Student: The target is small ribosomal subunit protein bS18: MSEDKKIHFDYKDADSLRPFISENGKILSTRYTRLNAKQQRQLTKAVKRARILGIIPFTDKHKIESNQ

The starting design is an 80-residue minibinder: SQEERNAAFRRMAARIARLAGMSLDEFLDRSIAYLEERGYNVLEAPASETNSIEREVVRFGVELLRETRGDAAAEEIANQ

Folding the sequences together gives this model.
């Protein structure tokens, strides 16, 4: 049995968001996600909510400035 | 553990929203606005800011309850 998949952004479901988030915890660009502007805004909102609740971690910040 | 802290925070946030008479979704969106007004970048914030962000959200929630439900309701949350 297979499921018909649709893109949805449920901040309470980390698996729904994980395909659109990099290993650093950053939201992938629209070139990779292929989301339209409305979908990208919905994803952004869901990610912010999920991070506040600890469902998705905050980003792993690179120390580019400190390496200089 | 951090997972226990995250779960406890989620329960607190849900309780604050319920007491304030709004959905958790609405409380989170308003908390995001509150944080961004105070200079946090919720989308790019590093993990080291987690405790500060949680503390600010609770502070916002207490202030919200004080405005909507009065001092007694706000103090119940503030004392937990």

Where do they meet?

Tutor: The target offers a helical patch, with Ile52 and Leu53 beside the basic Lys48, Arg49 and Arg51, and loops carrying Tyr11, Phe58 and Thr59. The binder covers this with three helices and a loop. Every structure and binding outcome here is computed, not measured.

Student: What happens in step 1, with Ile32Lys, Glu36Gly and Leu43Glu?

Tutor: All three original residues contact target Lys48, Glu36 through a salt bridge. Predicted affinity decreases sharply, and no reliable pose emerges. Putting lysine beside basic residues while removing an acid may be responsible.

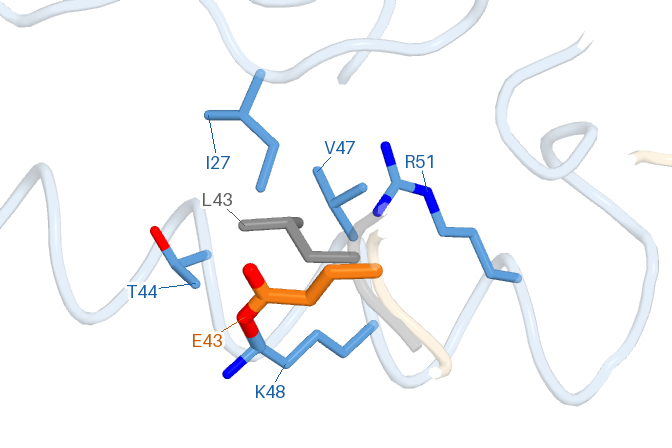
Leu43Glu is shown near target Thr44, Lys48 and Arg51, with the old side chain gray, the new orange and the target blue. Throughout, dashed lines are the polar contacts of just the one model drawn; only those that persist from model to model count as bonds in the text.

Student: Step 2 tries Phe9Trp, Val42Glu and Ala47Ser.

Tutor: Phe9 rests on target Ile52 and Leu53, Val42 meets target Lys48, and Ala47 pairs backbones with target Thr59. Predicted affinity holds steady. Glu42 gains a salt bridge to target Arg51, perhaps offset by position 47 losing its backbone bond.

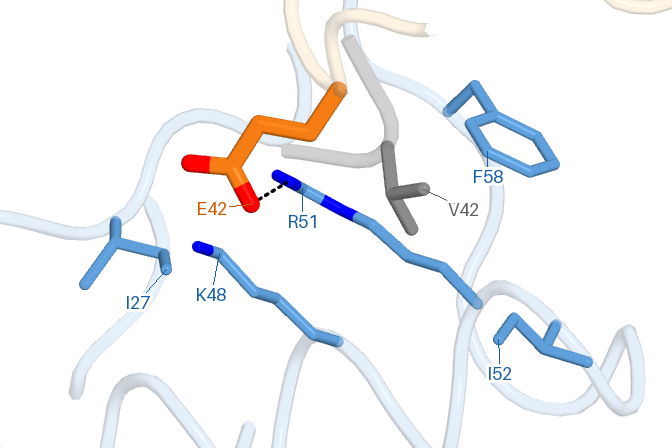
Val42Glu appears with target Lys48 and Arg51.

Student: And step 3, Asp25Val, Glu44Arg and Thr50Val?

Tutor: Asp25 bonds to target Tyr11 and Arg49, Glu44's backbone to target Thr59, and Thr50 touches target Phe58. The complex is predicted to be about as stable. Both valines preserve the packing, suggesting that Asp25's salt bridge is dispensable.

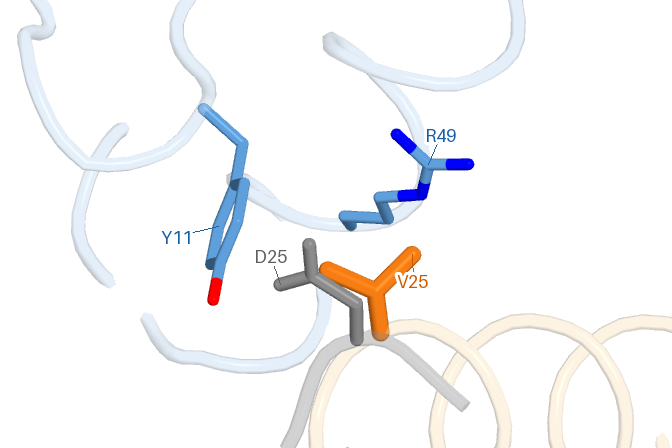
Asp25Val is drawn beside target Tyr11 and Arg49.

Student: Step 4 pairs Phe9Ala with Glu36Arg.

Tutor: These replace the ring on target Ile52 and Leu53 and the acid facing target Lys48. Expected binding is similar. Ala9 loses contact and Arg36 sits near a like charge, so neither original interaction seems essential.

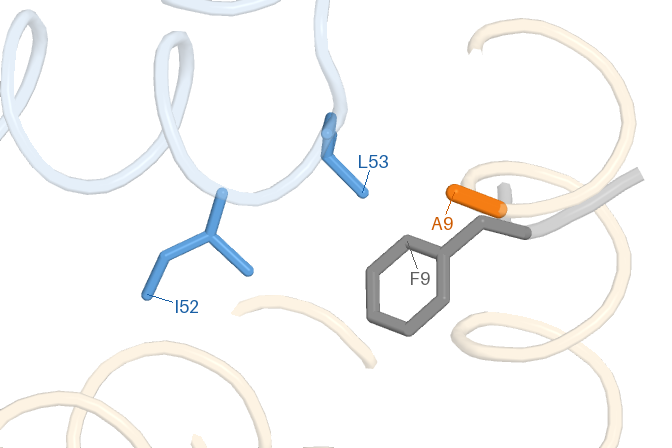
Phe9Ala is shown with target Ile52 and Leu53.

Student: What about Arg10Phe and Thr50Met in step 5?

Tutor: Arg10 hydrogen-bonds to the backbone of target Leu53, while Thr50 lies against target Phe58. Predicted affinity stays level. Met50 keeps that contact, and Phe10 packs against target Lys12, Leu53 and Ile55, possibly compensating for the lost bond.

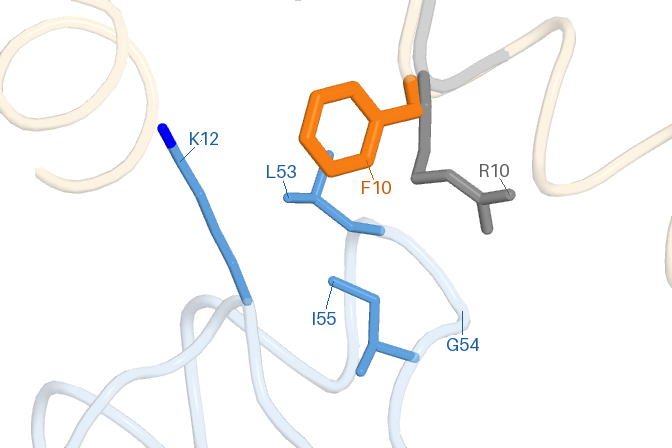
Arg10Phe appears among target Lys12, Leu53 and Ile55.

Student: Step 6 brings Leu24Phe, Leu43Trp and Ala47Leu.

Tutor: Leu24 grazes target Tyr11 and Leu53, Leu43 lies on target Thr44 and Lys48, and Ala47 bonds to target Thr59. This variant is expected to be a weaker binder. The rings add packing, but Thr50 leaves target Phe58 and Ala45 loses a bond to target Thr59. Extra bulk may displace the binder's loop.

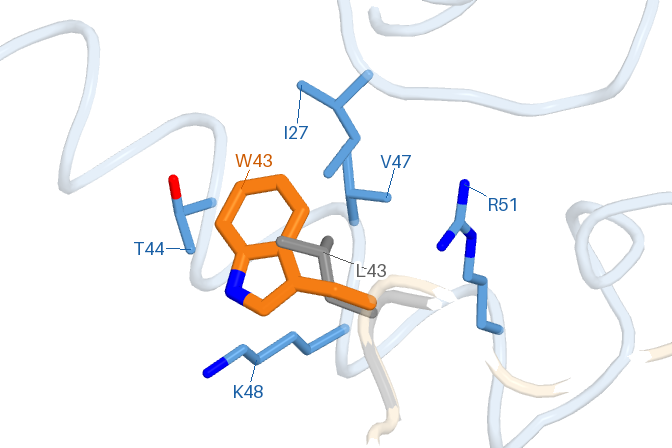
Leu43Trp is drawn with target Ile27, Thr44 and Lys48.

Student: And Ala13Val with Pro46Gly, step 7?

Tutor: Ala13 only brushes target Leu53, and Pro46 the target loop around Thr59. Modelled affinity is essentially unchanged. Val13 now packs against target Leu53 while Phe9 loses that contact, apparently an even trade.

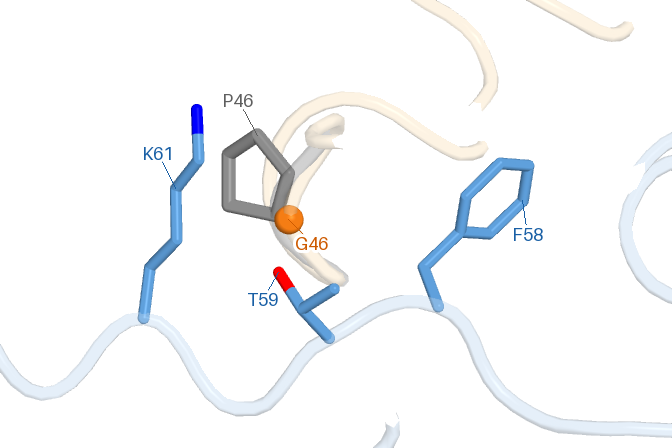
Pro46Gly is shown near target Phe58, Thr59 and Lys61.

Student: Step 8 combines Leu43Ala and Glu54Arg.

Tutor: Leu43 touches target Thr44 and Lys48, while Glu54 has no steady partner. The pair is predicted to stabilize the complex, and this design replaces the start as the current lead. Ala43 sheds the packing but keeps its backbone bond to target Arg51. Arg54 reaches the backbone of target Ile52 and Leu53. Carbonyls near a helix end suit arginine, which may explain the gain, though neither change is tested alone.

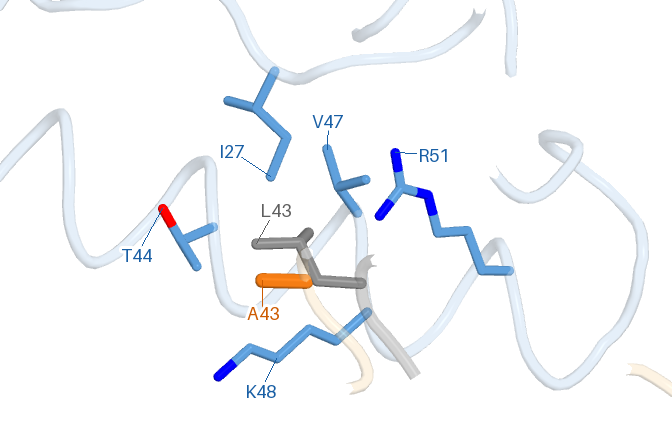
Leu43Ala appears with target Thr44, Lys48 and Arg51.

Student: How does step 9 fare, with Ala13Leu, Glu44Lys and Val57Leu?

Tutor: The old residues skim target Leu53, Thr59 and Ile52, respectively. The variant is predicted to bind far more weakly than the current lead. The pose shifts, taking Phe9 off target Ile52 and Arg10 off target Leu53. Perhaps the larger leucines alter how the helices sit.

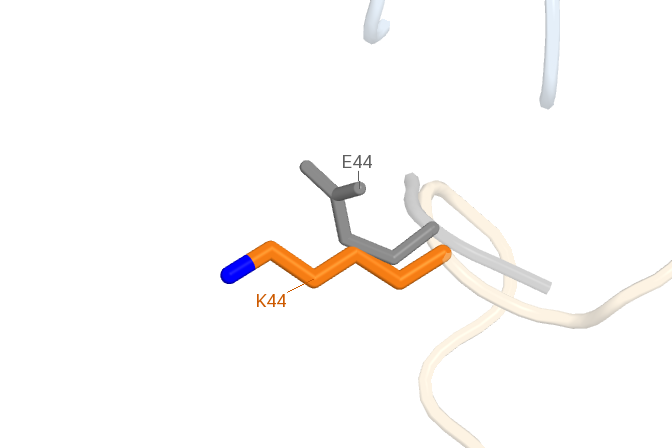
Glu44Lys is shown with the old binder laid onto the new pose.

Student: Step 10 is Asp25Tyr, Asp29Glu and Arg54Phe.

Tutor: Both aspartates pair with target Arg49, and Arg54 bonds to the target backbone. Predicted affinity decreases greatly. Glu29 keeps its salt bridge and Tyr25 hydrogen-bonds to target Arg49, but Phe54 hardly reaches target Ile52, and Ile32 loses its packing there. Disruption around that residue may be the cost.

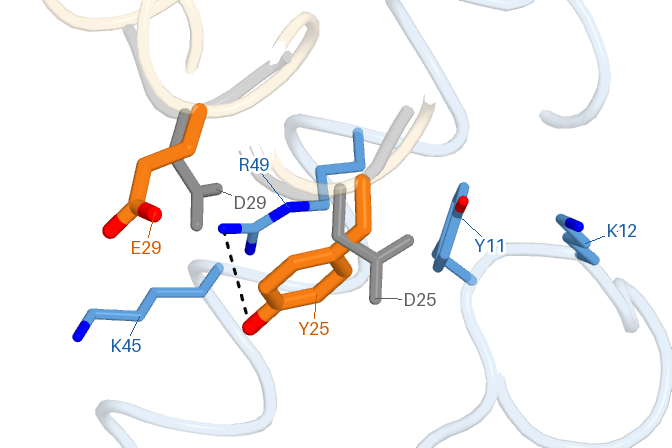
Asp25Tyr and Asp29Glu are drawn near target Tyr11 and Arg49.

Student: What of Arg10Lys, Leu24Phe and Glu44Asp in step 11?

Tutor: Arg10 bonds to the backbone of target Leu53; the others make only glancing contacts. A weaker binder is expected. Asp44 gains a salt bridge to target Lys26, but Lys10 loses the backbone bond, and Val42 loses its bond to target Arg51. Since Phe10 is tolerated in step 5, position 10 alone is an unconvincing explanation.

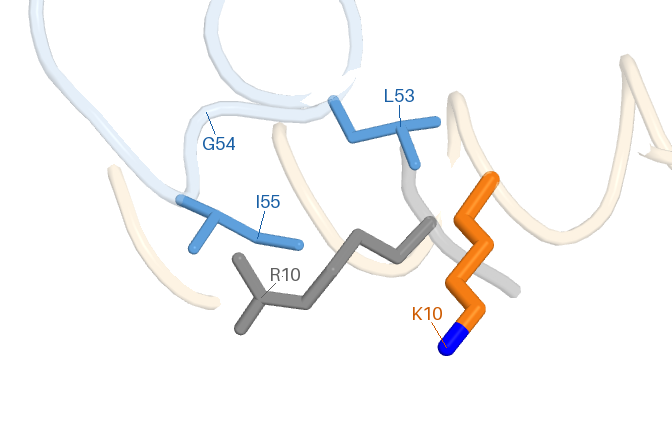
Arg10Lys appears beside target Leu53, Gly54 and Ile55.

Student: Step 12 introduces Leu28Phe, Pro46Tyr and Ser48Tyr.

Tutor: Leu28 nestles among target Tyr11, Arg49 and Leu53, Pro46 touches target Lys61, and Ser48 has no steady contact. These changes are predicted to destabilize the complex severely. Phe28 packs against target Ile52 and Leu53 but leaves the tyrosine and arginine, so the ring may fit poorly, although the new tyrosines could contribute.

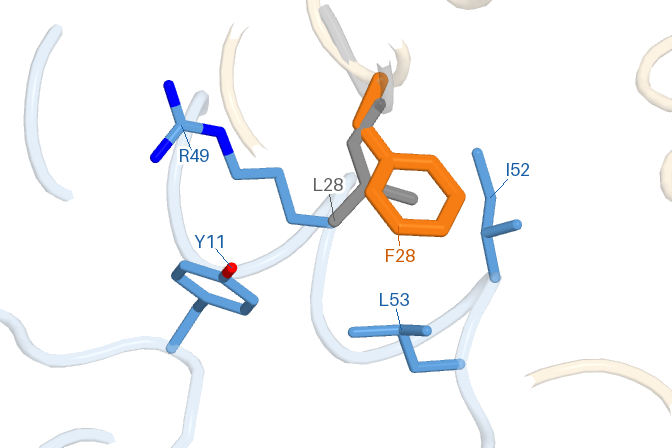
Leu28Phe is shown among target Tyr11, Arg49, Ile52 and Leu53.

Student: And step 13, Phe9His, Asp25Val and Ala47Glu?

Tutor: Phe9 covers target Ile52 and Leu53, Asp25 bonds to target Tyr11 and Arg49, and Ala47 pairs with target Thr59. The variant is predicted to bind more tightly and becomes the current lead. Glu47 keeps the backbone pairing and adds packing against target Phe58, while Leu28 gains target Ile52. That may help, but His9 and Val25 make less contact and Arg54's backbone bonds drop out, so the contacts explain this only partly.

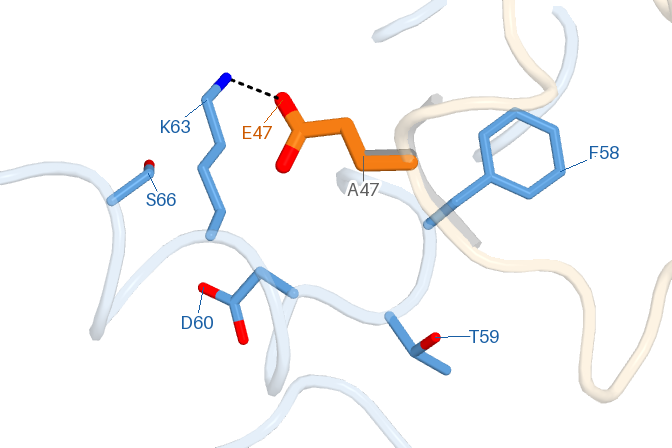
Ala47Glu is drawn with target Phe58, Thr59 and Asp60.

Student: Step 14 makes Asn6Leu, Asn41Asp and Thr50Ala.

Tutor: Asn6 touches target Gly54, Thr50 touches target Phe58, and Asn41 has no steady partner. Predicted affinity increases, and all three changes enter the current lead. Their partners stay the same, but His9 and Arg10 gain bonds to the backbone of target Ile52 and Gly54, respectively. Leucine and alanine favor helices and may seat the binder better, while Asp41 might complement the basic target from a distance.

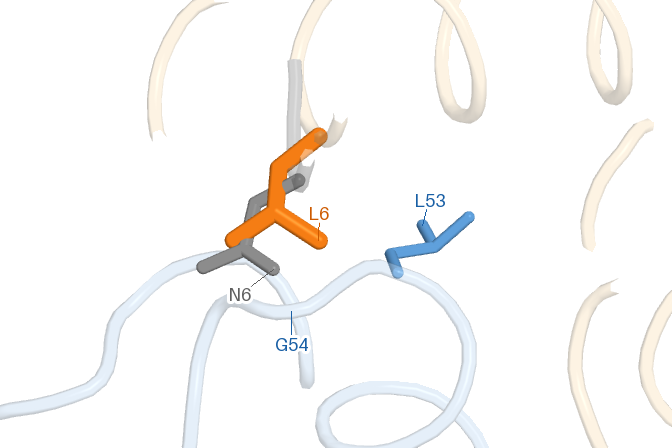
Asn6Leu appears next to target Leu53 and Gly54.

Student: What follows from Leu6Asn, Asp29Trp and Glu44His in step 15?

Tutor: Leu6 meets target Gly54, Asp29 pairs with target Arg49, and Glu44's backbone bonds to target Thr59. A much weaker binder is expected, with no dependable pose. Trading Asp29's salt bridge for a bulky ring is a plausible cause.

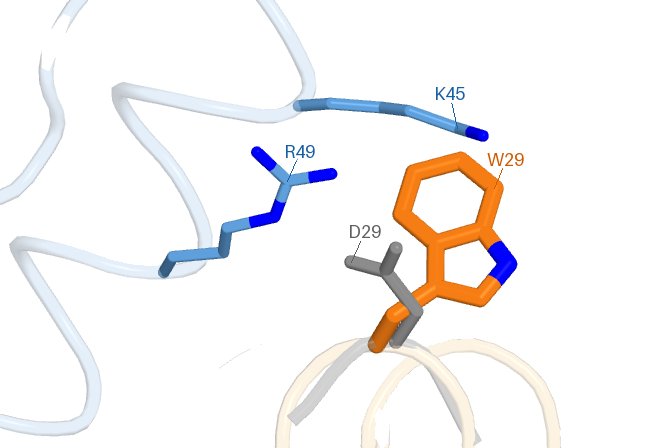
Asp29Trp is shown near target Lys45 and Arg49, with the variant laid onto the earlier pose.

Student: Step 16 has Arg10Lys, Ile32Met and Val42Leu.

Tutor: Arg10 bonds to the target backbone, Ile32 spans target Lys48, Arg49 and Ile52, and Val42 touches target Lys48. Predicted affinity decreases steeply. The pose is too uncertain to give contacts, but these changes preserve charge and broad character, so shape probably matters.

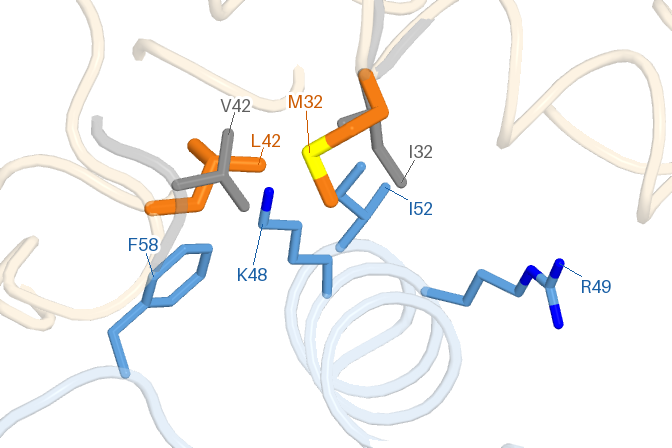
Val42Leu and Ile32Met are overlaid on the earlier pose near target Lys48, Arg49 and Ile52.

Student: And His9Trp, Ala43Leu and Arg54Leu, step 17?

Tutor: His9 bonds to the backbone of target Ile52, Arg54 to that of target Arg51 and Ile52, and Ala43's backbone to target Arg51. The set is predicted to destabilize the complex greatly. All three new side chains pack against the target, but Leu54 cannot make arginine's hydrogen bonds. This echoes step 8 without separating positions 43 and 54.

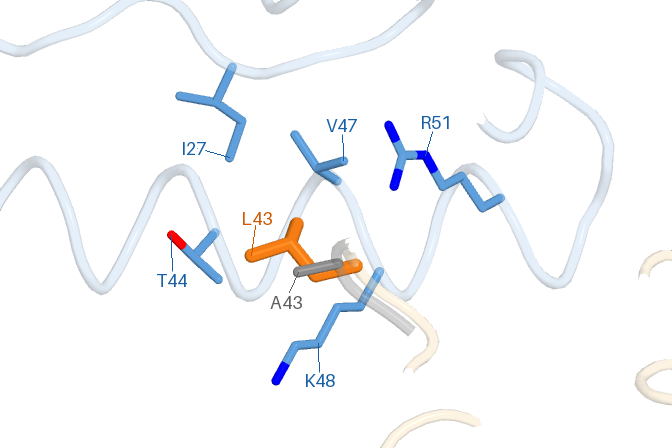
Ala43Leu is drawn with target Ile27, Thr44 and Lys48.

Student: Step 18 tries Asp29Tyr, Pro46Ser and Glu47Thr.

Tutor: Asp29 pairs with target Arg49, Pro46 touches target Lys61, and Glu47 holds target Phe58 and Thr59. This design is predicted to bind much more weakly and cannot be placed reliably. Losing the acid at 29 is again a suspect, as is loosening the loop.

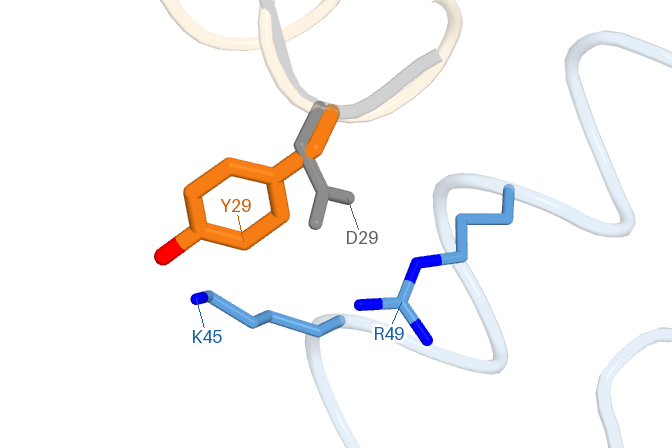
Asp29Tyr is superimposed on the earlier pose beside target Lys45 and Arg49.

Student: What about step 19, His9Met, Glu47Arg and Arg54Tyr?

Tutor: His9 and Arg54 bond to the backbone of target Ile52, and Glu47 to that of target Phe58. Predicted affinity decreases. Arg47 gains a salt bridge to target Asp60 and Tyr54 still bonds to target Arg51, but the hydrogen bonds to target Ile52 vanish, as does Ile32's packing there. Those losses likely outweigh the new charge pair.

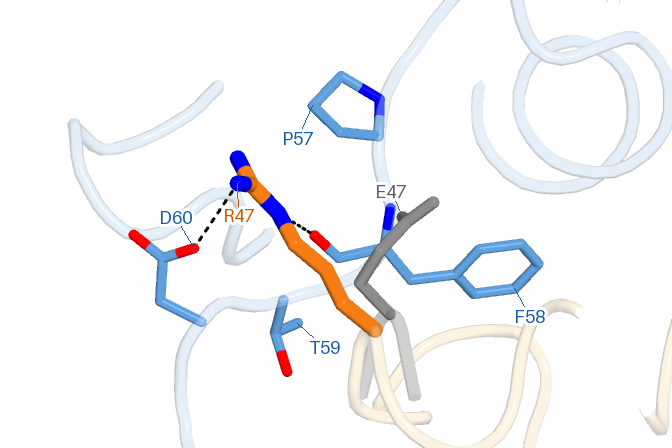
Glu47Arg appears with target Phe58, Thr59 and Asp60.

Student: Which design is best overall?

Tutor: The one from step 14, which is expected to be a far stronger binder than the start. It carries Asn6Leu, Phe9His, Asp25Val, Asn41Asp, Leu43Ala, Ala47Glu, Thr50Ala and Glu54Arg: SQEERLAAHRRMAARIARLAGMSLVEFLDRSIAYLEERGYDVAEAPESEANSIRREVVRFGVELLRETRGDAAAEEIANQ

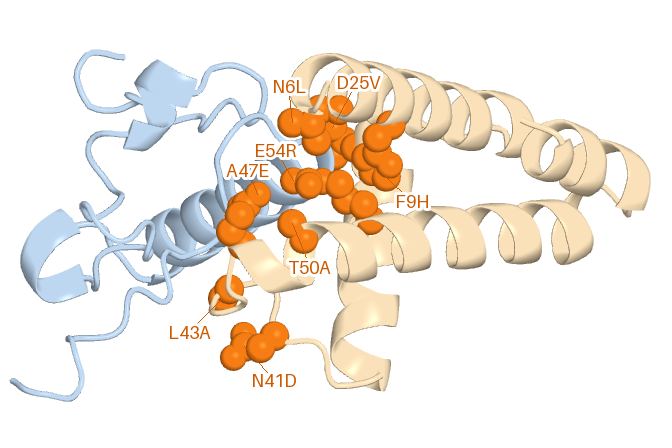
The final complex has the target pale blue and the binder pale orange, with side chains that differ from the start as orange spheres.

Student: So what does this target want from a binder?

Tutor: The predictions favor branched aliphatic side chains, Leu28 and Ile32, on the patch around target Ile52, with an acid at binder position 29 facing target Arg49. They favor hydrogen-bond donors, His9, Arg10 and Arg54, along the target backbone from Arg51 to Gly54, although binder positions 9 and 10 tolerate some alternatives, as do 25 and 50. The backbone of binder residues 42 to 47 should stay against target Arg51 and Thr59, with a small residue at 43 and with Ala45, Glu47, Ala50 and Ile53 around target Phe58.

They disfavor combinations that put aromatic rings at binder positions 24, 28 or 29, enlarge Ala43, or replace Ile32 or Arg54. Because the changes come in groups, each preference is an inference. Still, extra packing or a new salt bridge often fails to raise predicted affinity when existing contacts are lost.